# Fitting an antibody to an actinomycete alpha/beta hydrolase

This site on an actinomycete alpha/beta hydrolase mixes greasy and aromatic side chains with acidic glutamates, basic arginines and exposed loop backbone. An antibody must cover the nonpolar surface without stranding the polar groups beside it.

Target: MSWDVYIMRVPQDVEEVEDIPGGWEPPSLGMVGEVREVLVEQLPGIVFDNDGRGEYDGPGFRIGIPLPGNDSEEVEMVALFVHGGGDAAGAALAVTEALGARAIETGNGGWLTAETAAEAFNAWQTYRDRVVRGDEVTDTTEST

Starting heavy and light variable domains: VH: EVQLVESGGGLVQPGGSLRLSCAASGFNILLFPIHWVRQAPGKGLEWVGWIFNLTNQTDYADSVKGRFTISADTSKNTAYLQMNSLRAEDTAVYYCARSANAILYWGQGTLVTVSS VL: DIQMTQSPSSLSASVGDRVTITCRASQDISDYLAWYQQKPGKAPKLLIYSADDLQSGVPSRFSGSGSGTDFTLTISSLQPEDFATYYCQQGISDPYTFGQGTKVEIK

The two are predicted to dock like this:
């Protein structure tokens, strides 16, 4: 199970993700090669495989980043698949800002912002830990 | 206001094909999963499949896998259900629904009748 | 796939009665449970989300409770317009799955 962050160029004046108009399609973030350079700068030590997929090992977390292998292909969305804990939310926010874009995170389904990133990731980690433990956790979890 | 309007239902013979449309408004179908759910006459709700356009992912119930295909045209904010090799047991009202935060928001449905 | 089991399959009750419908998940779904009301010829209508949160515009006689695997929908004082079939739905994992439904008939 991963915490997913989807990065796209969405206009800054859109207040809620649901306010993105029907029919809108994200403009390009740039070519794969340009996006990769941003990722290398923001995530020092990221490794790319032969298919172009990036993997970053951070303190207490890992981020998988699928990209096409062809540097000249245009990219409309960058997905971050985050596992673990630590300051993974800070890393995701830094990549989002460096791409000049906005991100949607799967924990709350809202915008990833400096104000909300740690809370959204912490909420997702709490949920993940309950699901990984299975049914017995629900019967023994504190109920208040 | 979130709205989904299904269309394209009708009477079709066994072995035939039919394409349903799900016109969405009030949200962008690129960013939310779209589900198809059906209800045979007098029966409960049965999940058919879904599409998440942002990641280009689809999945299908075993009962329809290989016969049904879900697609979308995000520039028209519209999803589709292509139904091939139709059987009498596919007779149902077909709903499209958007999910957000694990909650389904339903259209009004379109009836598909598969009969000789 | 997560199986959802509702009980009872049907019930008959009088106006003013307290009605309780239960839903059991085959594995832990935390609070990712929704309740829907469906009247004949209509699409399902959301009543309760996140196990116990009342959807806007839904009468306060409806309430939900539970977490994990065992969930309950309660109608505190049944009204004539509550004649319907009720479904639970888990939203924790793909595919989303539904209970088989509970038909509520007014005497």
């Amino acid at each position: 199970m991963s915490w997913d962050v989807y990065i796209m160029r969405v206009p800054q004046d859109v207040e809620e993700v649901e306010d993105i108009p029907g029919g809108w399609e994200p403009p390009s973030l740039g070519m794969v090669g340009e996006v990769r350079e941003v990722l290398v700068e923001q995530l020092p030590g990221i490794v790319f495989d032969n298919d172009g997929r990036g993997e970053y090992d951070g303190p207490g977390f890992r981020i998988g980043i699928p990209l096409p292998g062809n540097d000249s292909e245009e990219v409309e969305m960058v997905a971050l698949f985050v596992h673990g804990g630590g300051d993974a939310a800070g890393a995701a926010l830094a990549v989002t800002e460096a791409l000049g874009a906005r991100a949607i995170e799967t924990g709350n389904g809202g915008w990833l912002t400096a104000e909300t990133a740690a809370e959204a990731f912490n909420a997702w980690q709490t949920y993940r830990d309950r699901v990984v433990r299975g049914d017995e956790v629900t019967d023994t979890t504190e109920s208040t | 206001e979130v709205q989904l309007v299904e269309s394209g239902g009708g009477l079709v013979q066994p072995g035939g094909s039919l394409r349903l449309s799900c016109a969405a408004s009030g949200f962008n179908i690129l960013l939310f999963p779209i589900h198809w759910v059906r209800q045979a006459p007098g029966k409960g709700l049965e999940w058919v499949g879904w599409i998440f356009n942002l990641t280009n992912q689809t999945d299908y119930a075993d009962s329809v896998k290989g016969r049904f295909t879900i697609s979308a045209d995000t520039s028209k904010n519209t999803a589709y259900l292509q139904m091939n090799s139709l059987r009498a047991e596919d007779t149902a009202v077909y709903y499209c629904a958007r999910s957000a935060n694990a909650i389904l928001y339903w259209g009004q449905g379109t009836l598909v009748t598969v009969s000789s | 796939d997560i199986q959802m089991t509702q009980s009872p399959s049907s019930l008959s009750a009088s106006v003013g009665d307290r009605v309780t419908i239960t839903c059991r998940a085959s594995q832990d779904i935390s609070d990712y449970l929704a309740w829907y009301q469906q009247k004949p010829g209509k699409a399902p209508k959301l009543l309760i989300y996140s196990a116990d949160d009342l959807q806007s515009g839904v009468p306060s006689r409806f309430s939900g409770s539970g977490s994990g695997t065992d969930f309950t929908l309660t109608i505190s004082s049944l009204q004539p317009e509550d004649f319907a079939t009720y479904y639970c739905q888990q939203g924790i994992s793909d595919p989303y799955t539904f209970g088989q439904g509970t038909k509520v008939e007014i005497k």

All structures and outcomes here come from computational modelling, not measurement. Numbering is sequential along each chain. Each step is compared with the reference, the best design so far.

## Step 1

If the reference acquires heavy F to M at position 32 and light D to E at position 28, which way would binding move?

Prediction: Downward, most likely. Heavy F32 rests against target V17 and E18, while light D28 grazes target R130. The variant cannot be placed confidently, and neither swap can be blamed alone. Both are dropped.

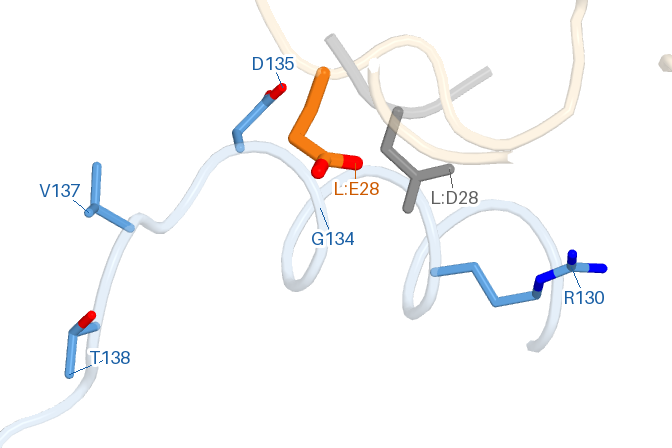
Light D to E at position 28 near target R130, G134 and D135, with the old side chain gray, the new orange and target residues blue. These views use one predicted model apiece and draw its polar contacts as dashes; the discussion ignores those that don't recur across predictions.

## Step 2

Is heavy F to L at position 32 expected to keep, gain or lose binding?

Prediction: Likely to lose it. The model finds no dependable pose, and the reference stays. Leucine is greasy too, so the surface formed by target V17 and E18 may need the breadth of a flat ring.

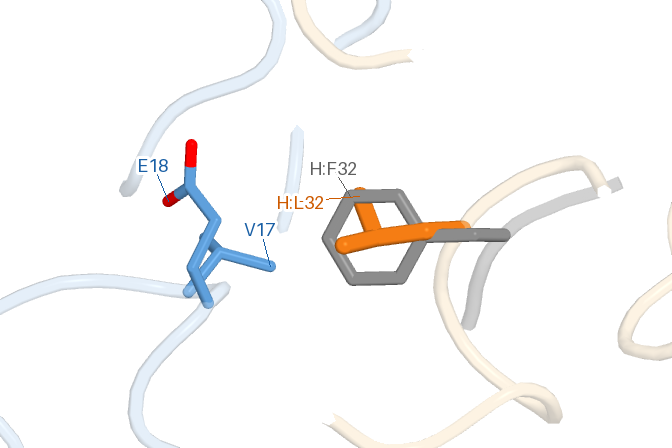
Heavy F to L at position 32, with target V17 and E18.

## Step 3

Do heavy F to V at position 27 and heavy L to V at position 31 together improve binding?

Prediction: Yes. Heavy V31 keeps leucine's contacts with target M8 and I20 and adds I104. Heavy V27 skims target I20 and G22 as phenylalanine does, but no longer E18. Heavy R98 loses its salt bridge to target E18.

Compact valine may seat the loop better on this nonpolar patch, though the credit cannot be divided. Both swaps enter the reference.

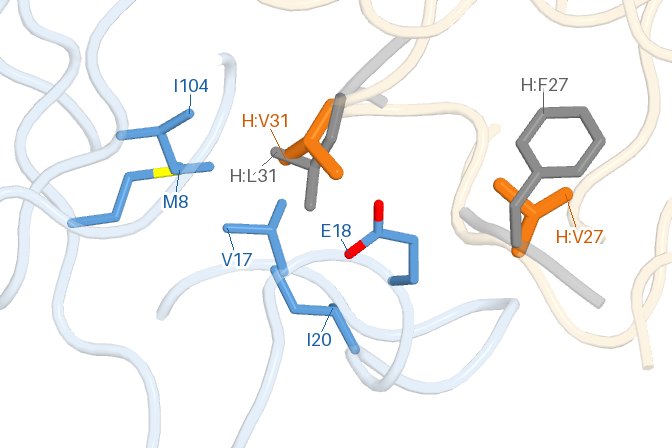
Heavy L to V at position 31 and F to V at position 27, with target M8, I20 and I104.

## Step 4

Does heavy A to K at position 100 strengthen or weaken the complex?

Prediction: It strengthens it. Alanine, in the third heavy binding loop, makes no lasting contact. Lysine lies along target E18 and forms a salt bridge with it, plausibly supplying the countercharge lost in step 3. The swap is kept.

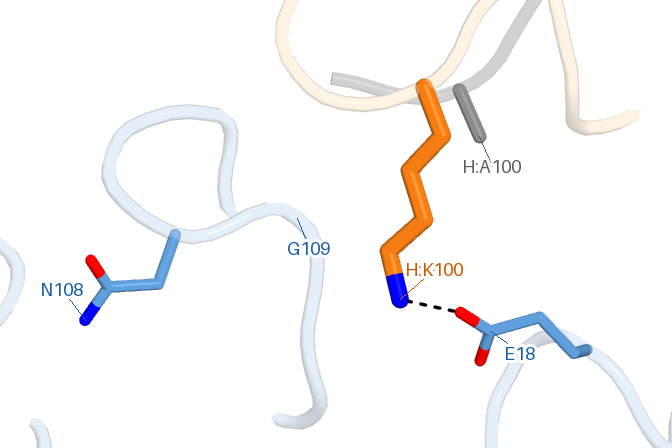
Heavy A to K at position 100, with target E18, N108 and G109.

## Step 5

Should F to K at position 32 of the heavy chain, with Y to K at position 32 of the light, be considered a downgrade?

Prediction: Yes, a large one. The rings that cover target V17 and E18 (heavy) and Y127 (light) are gone, and no reliable pose emerges. Flexible, charged lysine probably replaces such packing poorly, even near a glutamate. The individual effects are unresolved, and neither swap is kept.

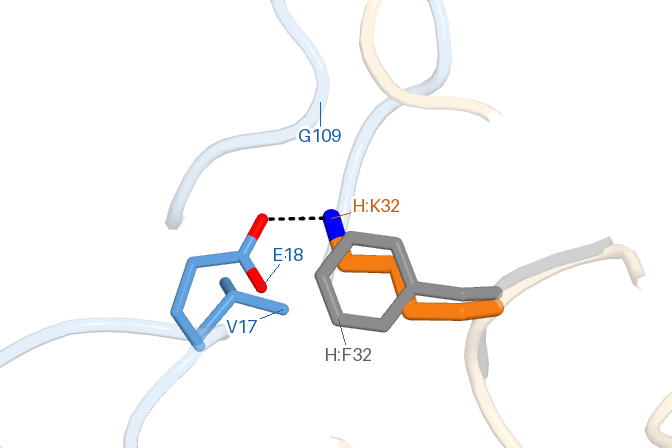
Heavy F to K at position 32, with target V17, E18 and G109.

## Step 6

Suppose the reference takes heavy F to L at position 32 and light Y to T at position 32. Where would binding go?

Prediction: Probably down. Heavy L32 loses target V17 and only brushes E18, while light T32 scarcely reaches target Y127. Heavy L30 gains contact with target W24, but the smaller side chains appear to leave both ring sites underfilled. The reference stands.

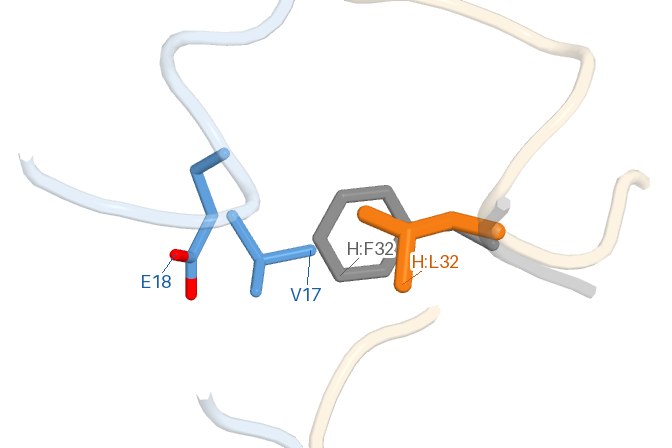
Heavy F to L at position 32, with target V17 and E18.

## Step 7

Would heavy L to Q at position 30 keep, gain or lose binding?

Prediction: Likely to lose a great deal. Leucine sits against the nonpolar ring of target P26, whereas the glutamine variant has no trustworthy pose. Burying an amide there may cost hydration with little in return. Leucine stays.

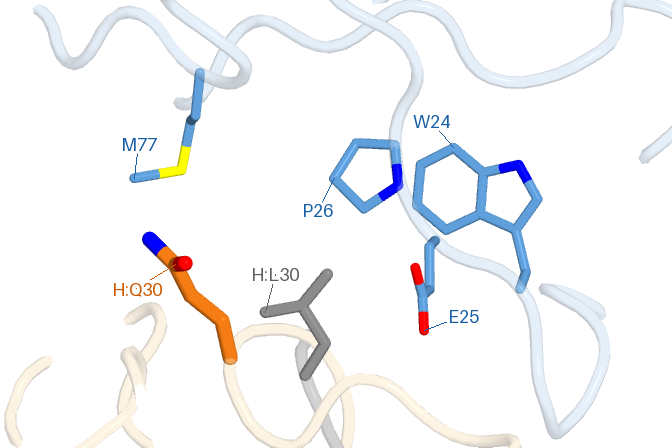
Heavy L to Q at position 30, with target W24, P26 and M77.

## Step 8

Does light S to Y at position 30 improve binding?

Prediction: Yes, greatly. Like serine, tyrosine lies against target R130, but it also hydrogen-bonds to target R133. Light Y32 gains packing and a hydrogen bond with target R130. Meanwhile, light D28 loses a salt bridge to that arginine, and light I92 loses packing against target Y127.

Tyrosine offers arginine both a broad face and a hydroxyl, which may outweigh those losses. This becomes the reference.

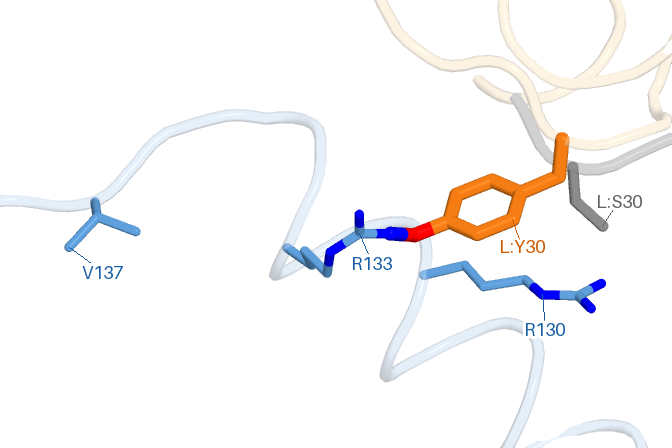
Light S to Y at position 30, with target R130 and R133.

## Step 9

Does heavy N to S at position 28 strengthen or weaken the complex?

Prediction: Neither. Asparagine contacts target I20 and P21 and hydrogen-bonds to the backbone of P21 and W24. Serine retains only I20, and light Q27 loses its hydrogen bond to the backbone of target G134. New packing of heavy L30 on target W24 and heavy S75 on target E25 may compensate. The reference is unchanged.

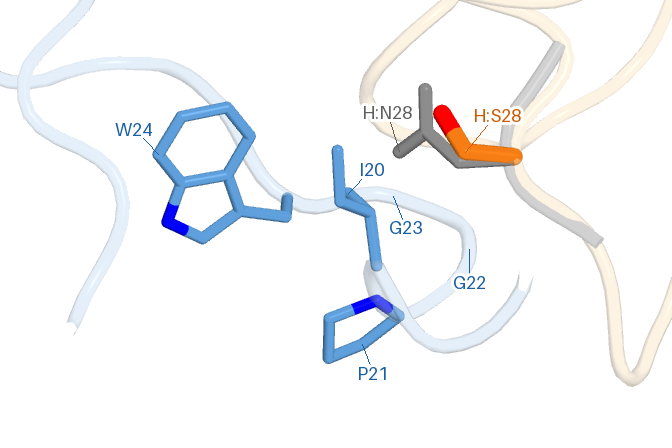
Heavy N to S at position 28, with target I20, P21 and W24.

## Step 10

Is heavy N to S at position 28, joined by heavy T to A at position 55, a downgrade?

Prediction: No, essentially a lateral move. The exchanges of step 9 recur. In addition, heavy A55 nearly lets go of target Y6, which threonine packs against, and heavy L54 leaves target M77. These contacts seem dispensable here, but neither swap is adopted.

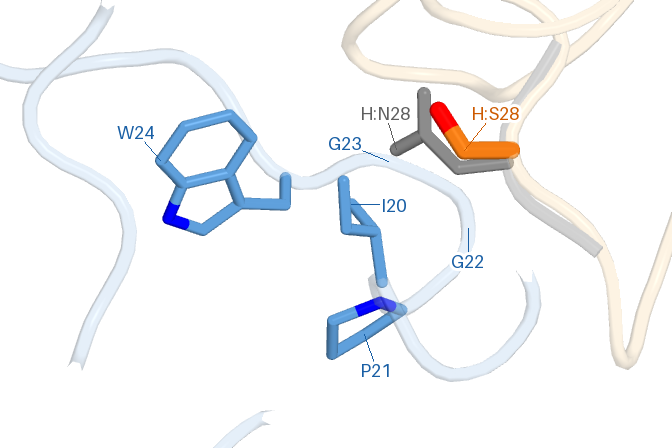
Heavy N to S at position 28, with target I20, P21 and W24.

## Step 11

With heavy F to L at position 52, which way would binding move?

Prediction: Most likely downward. Phenylalanine packs against target Y6, which leucine only grazes, suggesting that ring-to-ring contact matters. Light Q27 loses its backbone bond again, but that also happens in neutral variants. Phenylalanine stays.

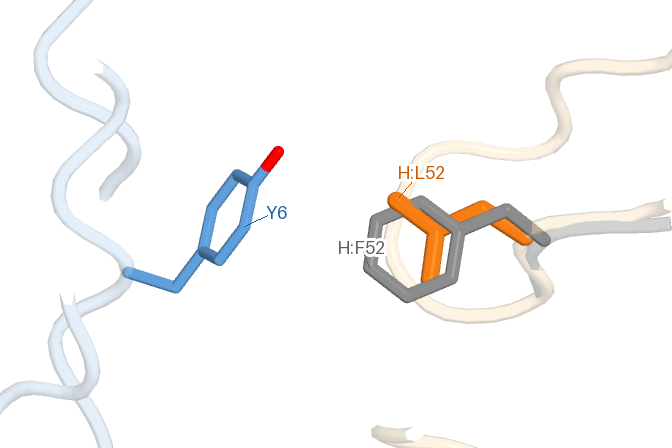
Heavy F to L at position 52, with target Y6.

## Step 12

Should we expect heavy L to H at position 30 to keep, gain or lose binding?

Prediction: A heavy loss is likely. Histidine replaces the leucine lying on target P26, and the pose becomes uncertain. Together with glutamine's result, this suggests that the spot disfavors polar side chains, though shape may also matter. The swap is discarded.

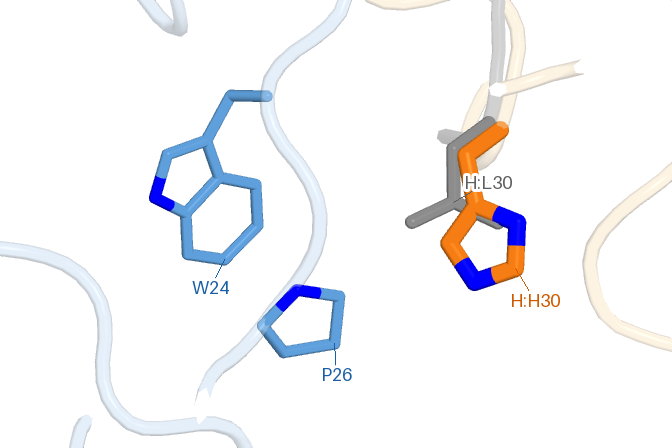
Heavy L to H at position 30, laid onto the earlier design's pose, with target W24 and P26.

## Step 13

Does heavy F to Y at position 52 improve binding?

Prediction: No, it makes binding worse. Tyrosine fails to hold phenylalanine's contact with target Y6, and the light Q27 bond also goes. A ring alone is apparently insufficient, perhaps because the hydroxyl lacks room or a partner. The reference stands.

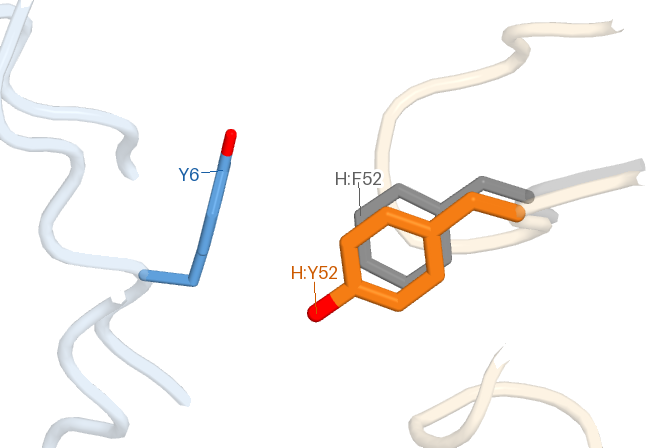
Heavy F to Y at position 52, with target Y6.

## Step 14

Does heavy R to L at position 98 strengthen or weaken the complex?

Prediction: It weakens it sharply. Arginine only brushes target E18, and leucine makes no stable contact, yet the whole antibody shifts. Heavy L30 leaves target P26, heavy F52 leaves target Y6, and light Q27 leaves target G134. Heavy N28 gains target G22, heavy V31 gains target V17, and light D31 forms a salt bridge with target R130.

Arginine's faint contact does not explain so large an effect. It may support the binding loops or supply useful charge, and it is retained.

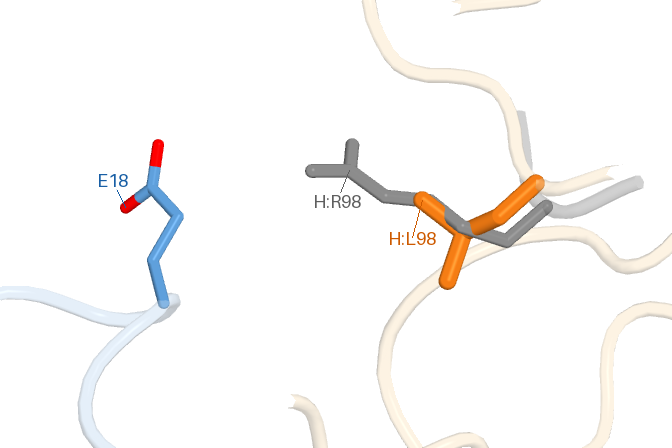
Heavy R to L at position 98, with target E18.

## Step 15

Would heavy Q to E at position 57 with light I to L at position 92 count as a downgrade?

Prediction: No, roughly an even trade. Neither residue at heavy 57 engages the target. Light L92 keeps isoleucine's backbone hydrogen bond to target Y127 and its contact with V131, and adds packing on Y127, while the light Q27 bond is lost. Similar greasy side chains seem to serve equally here. Neither swap is kept.

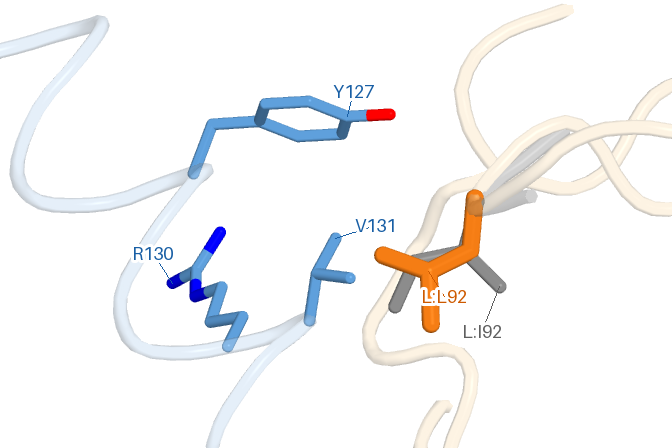
Light I to L at position 92, with target Y127, R130 and V131.

## Step 16

If the reference acquires light Y to Q at position 32, where would binding go?

Prediction: Down, in all likelihood. Tyrosine packs against target Y127 and R130 and hydrogen-bonds to the latter. Glutamine sustains none of this, and the light Q27 bond disappears too. An amide can form hydrogen bonds but probably lacks the surface to span both residues. Tyrosine stays.

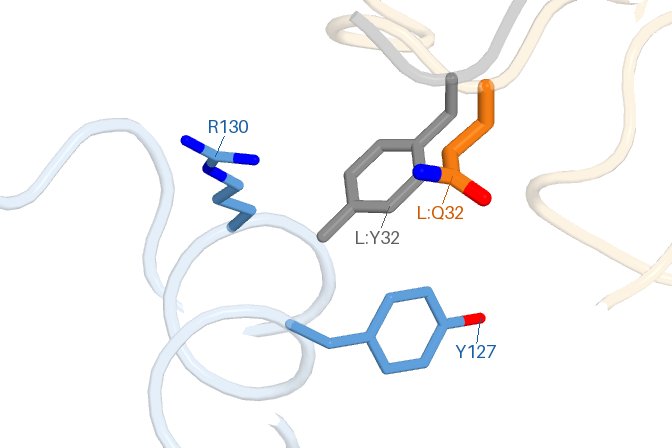
Light Y to Q at position 32, with target Y127 and R130.

## The resulting design

The best design is the reference from step 8, confidently modelled and predicted to bind far better than the start. It carries heavy F to V at position 27, L to V at position 31 and A to K at position 100, plus light S to Y at position 30.

Final sequences: VH: EVQLVESGGGLVQPGGSLRLSCAASGVNILVFPIHWVRQAPGKGLEWVGWIFNLTNQTDYADSVKGRFTISADTSKNTAYLQMNSLRAEDTAVYYCARSKNAILYWGQGTLVTVSS VL: DIQMTQSPSSLSASVGDRVTITCRASQDIYDYLAWYQQKPGKAPKLLIYSADDLQSGVPSRFSGSGSGTDFTLTISSLQPEDFATYYCQQGISDPYTFGQGTKVEIK

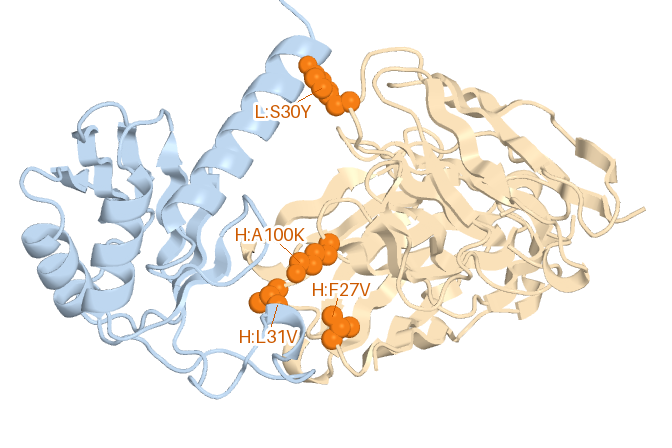
The whole final complex, target pale blue and binder pale orange, with side chains that differ from the start as orange spheres.

## What this target wants

On the heavy chain, the predictions favor nonpolar packing: L30 against target P26, F32 against target V17 and E18, and F52 against target Y6. Heavy V27 and V31 are favored as a pair, with V31 meeting target I20 and I104. Positive charge suits heavy 100, opposite target E18, and heavy R98 is worth preserving despite its slight contact.

On the light chain, they favor tyrosines at 30 and 32, combining packing and hydrogen bonds across target Y127, R130 and R133. Heavy 28, 55 and 57 and light 92 appear tolerant of the modest swaps tried.

The predictions argue against polar side chains at heavy 30, removing the ring at either chain's position 32, leucine or tyrosine at heavy 52, and leucine at heavy 98.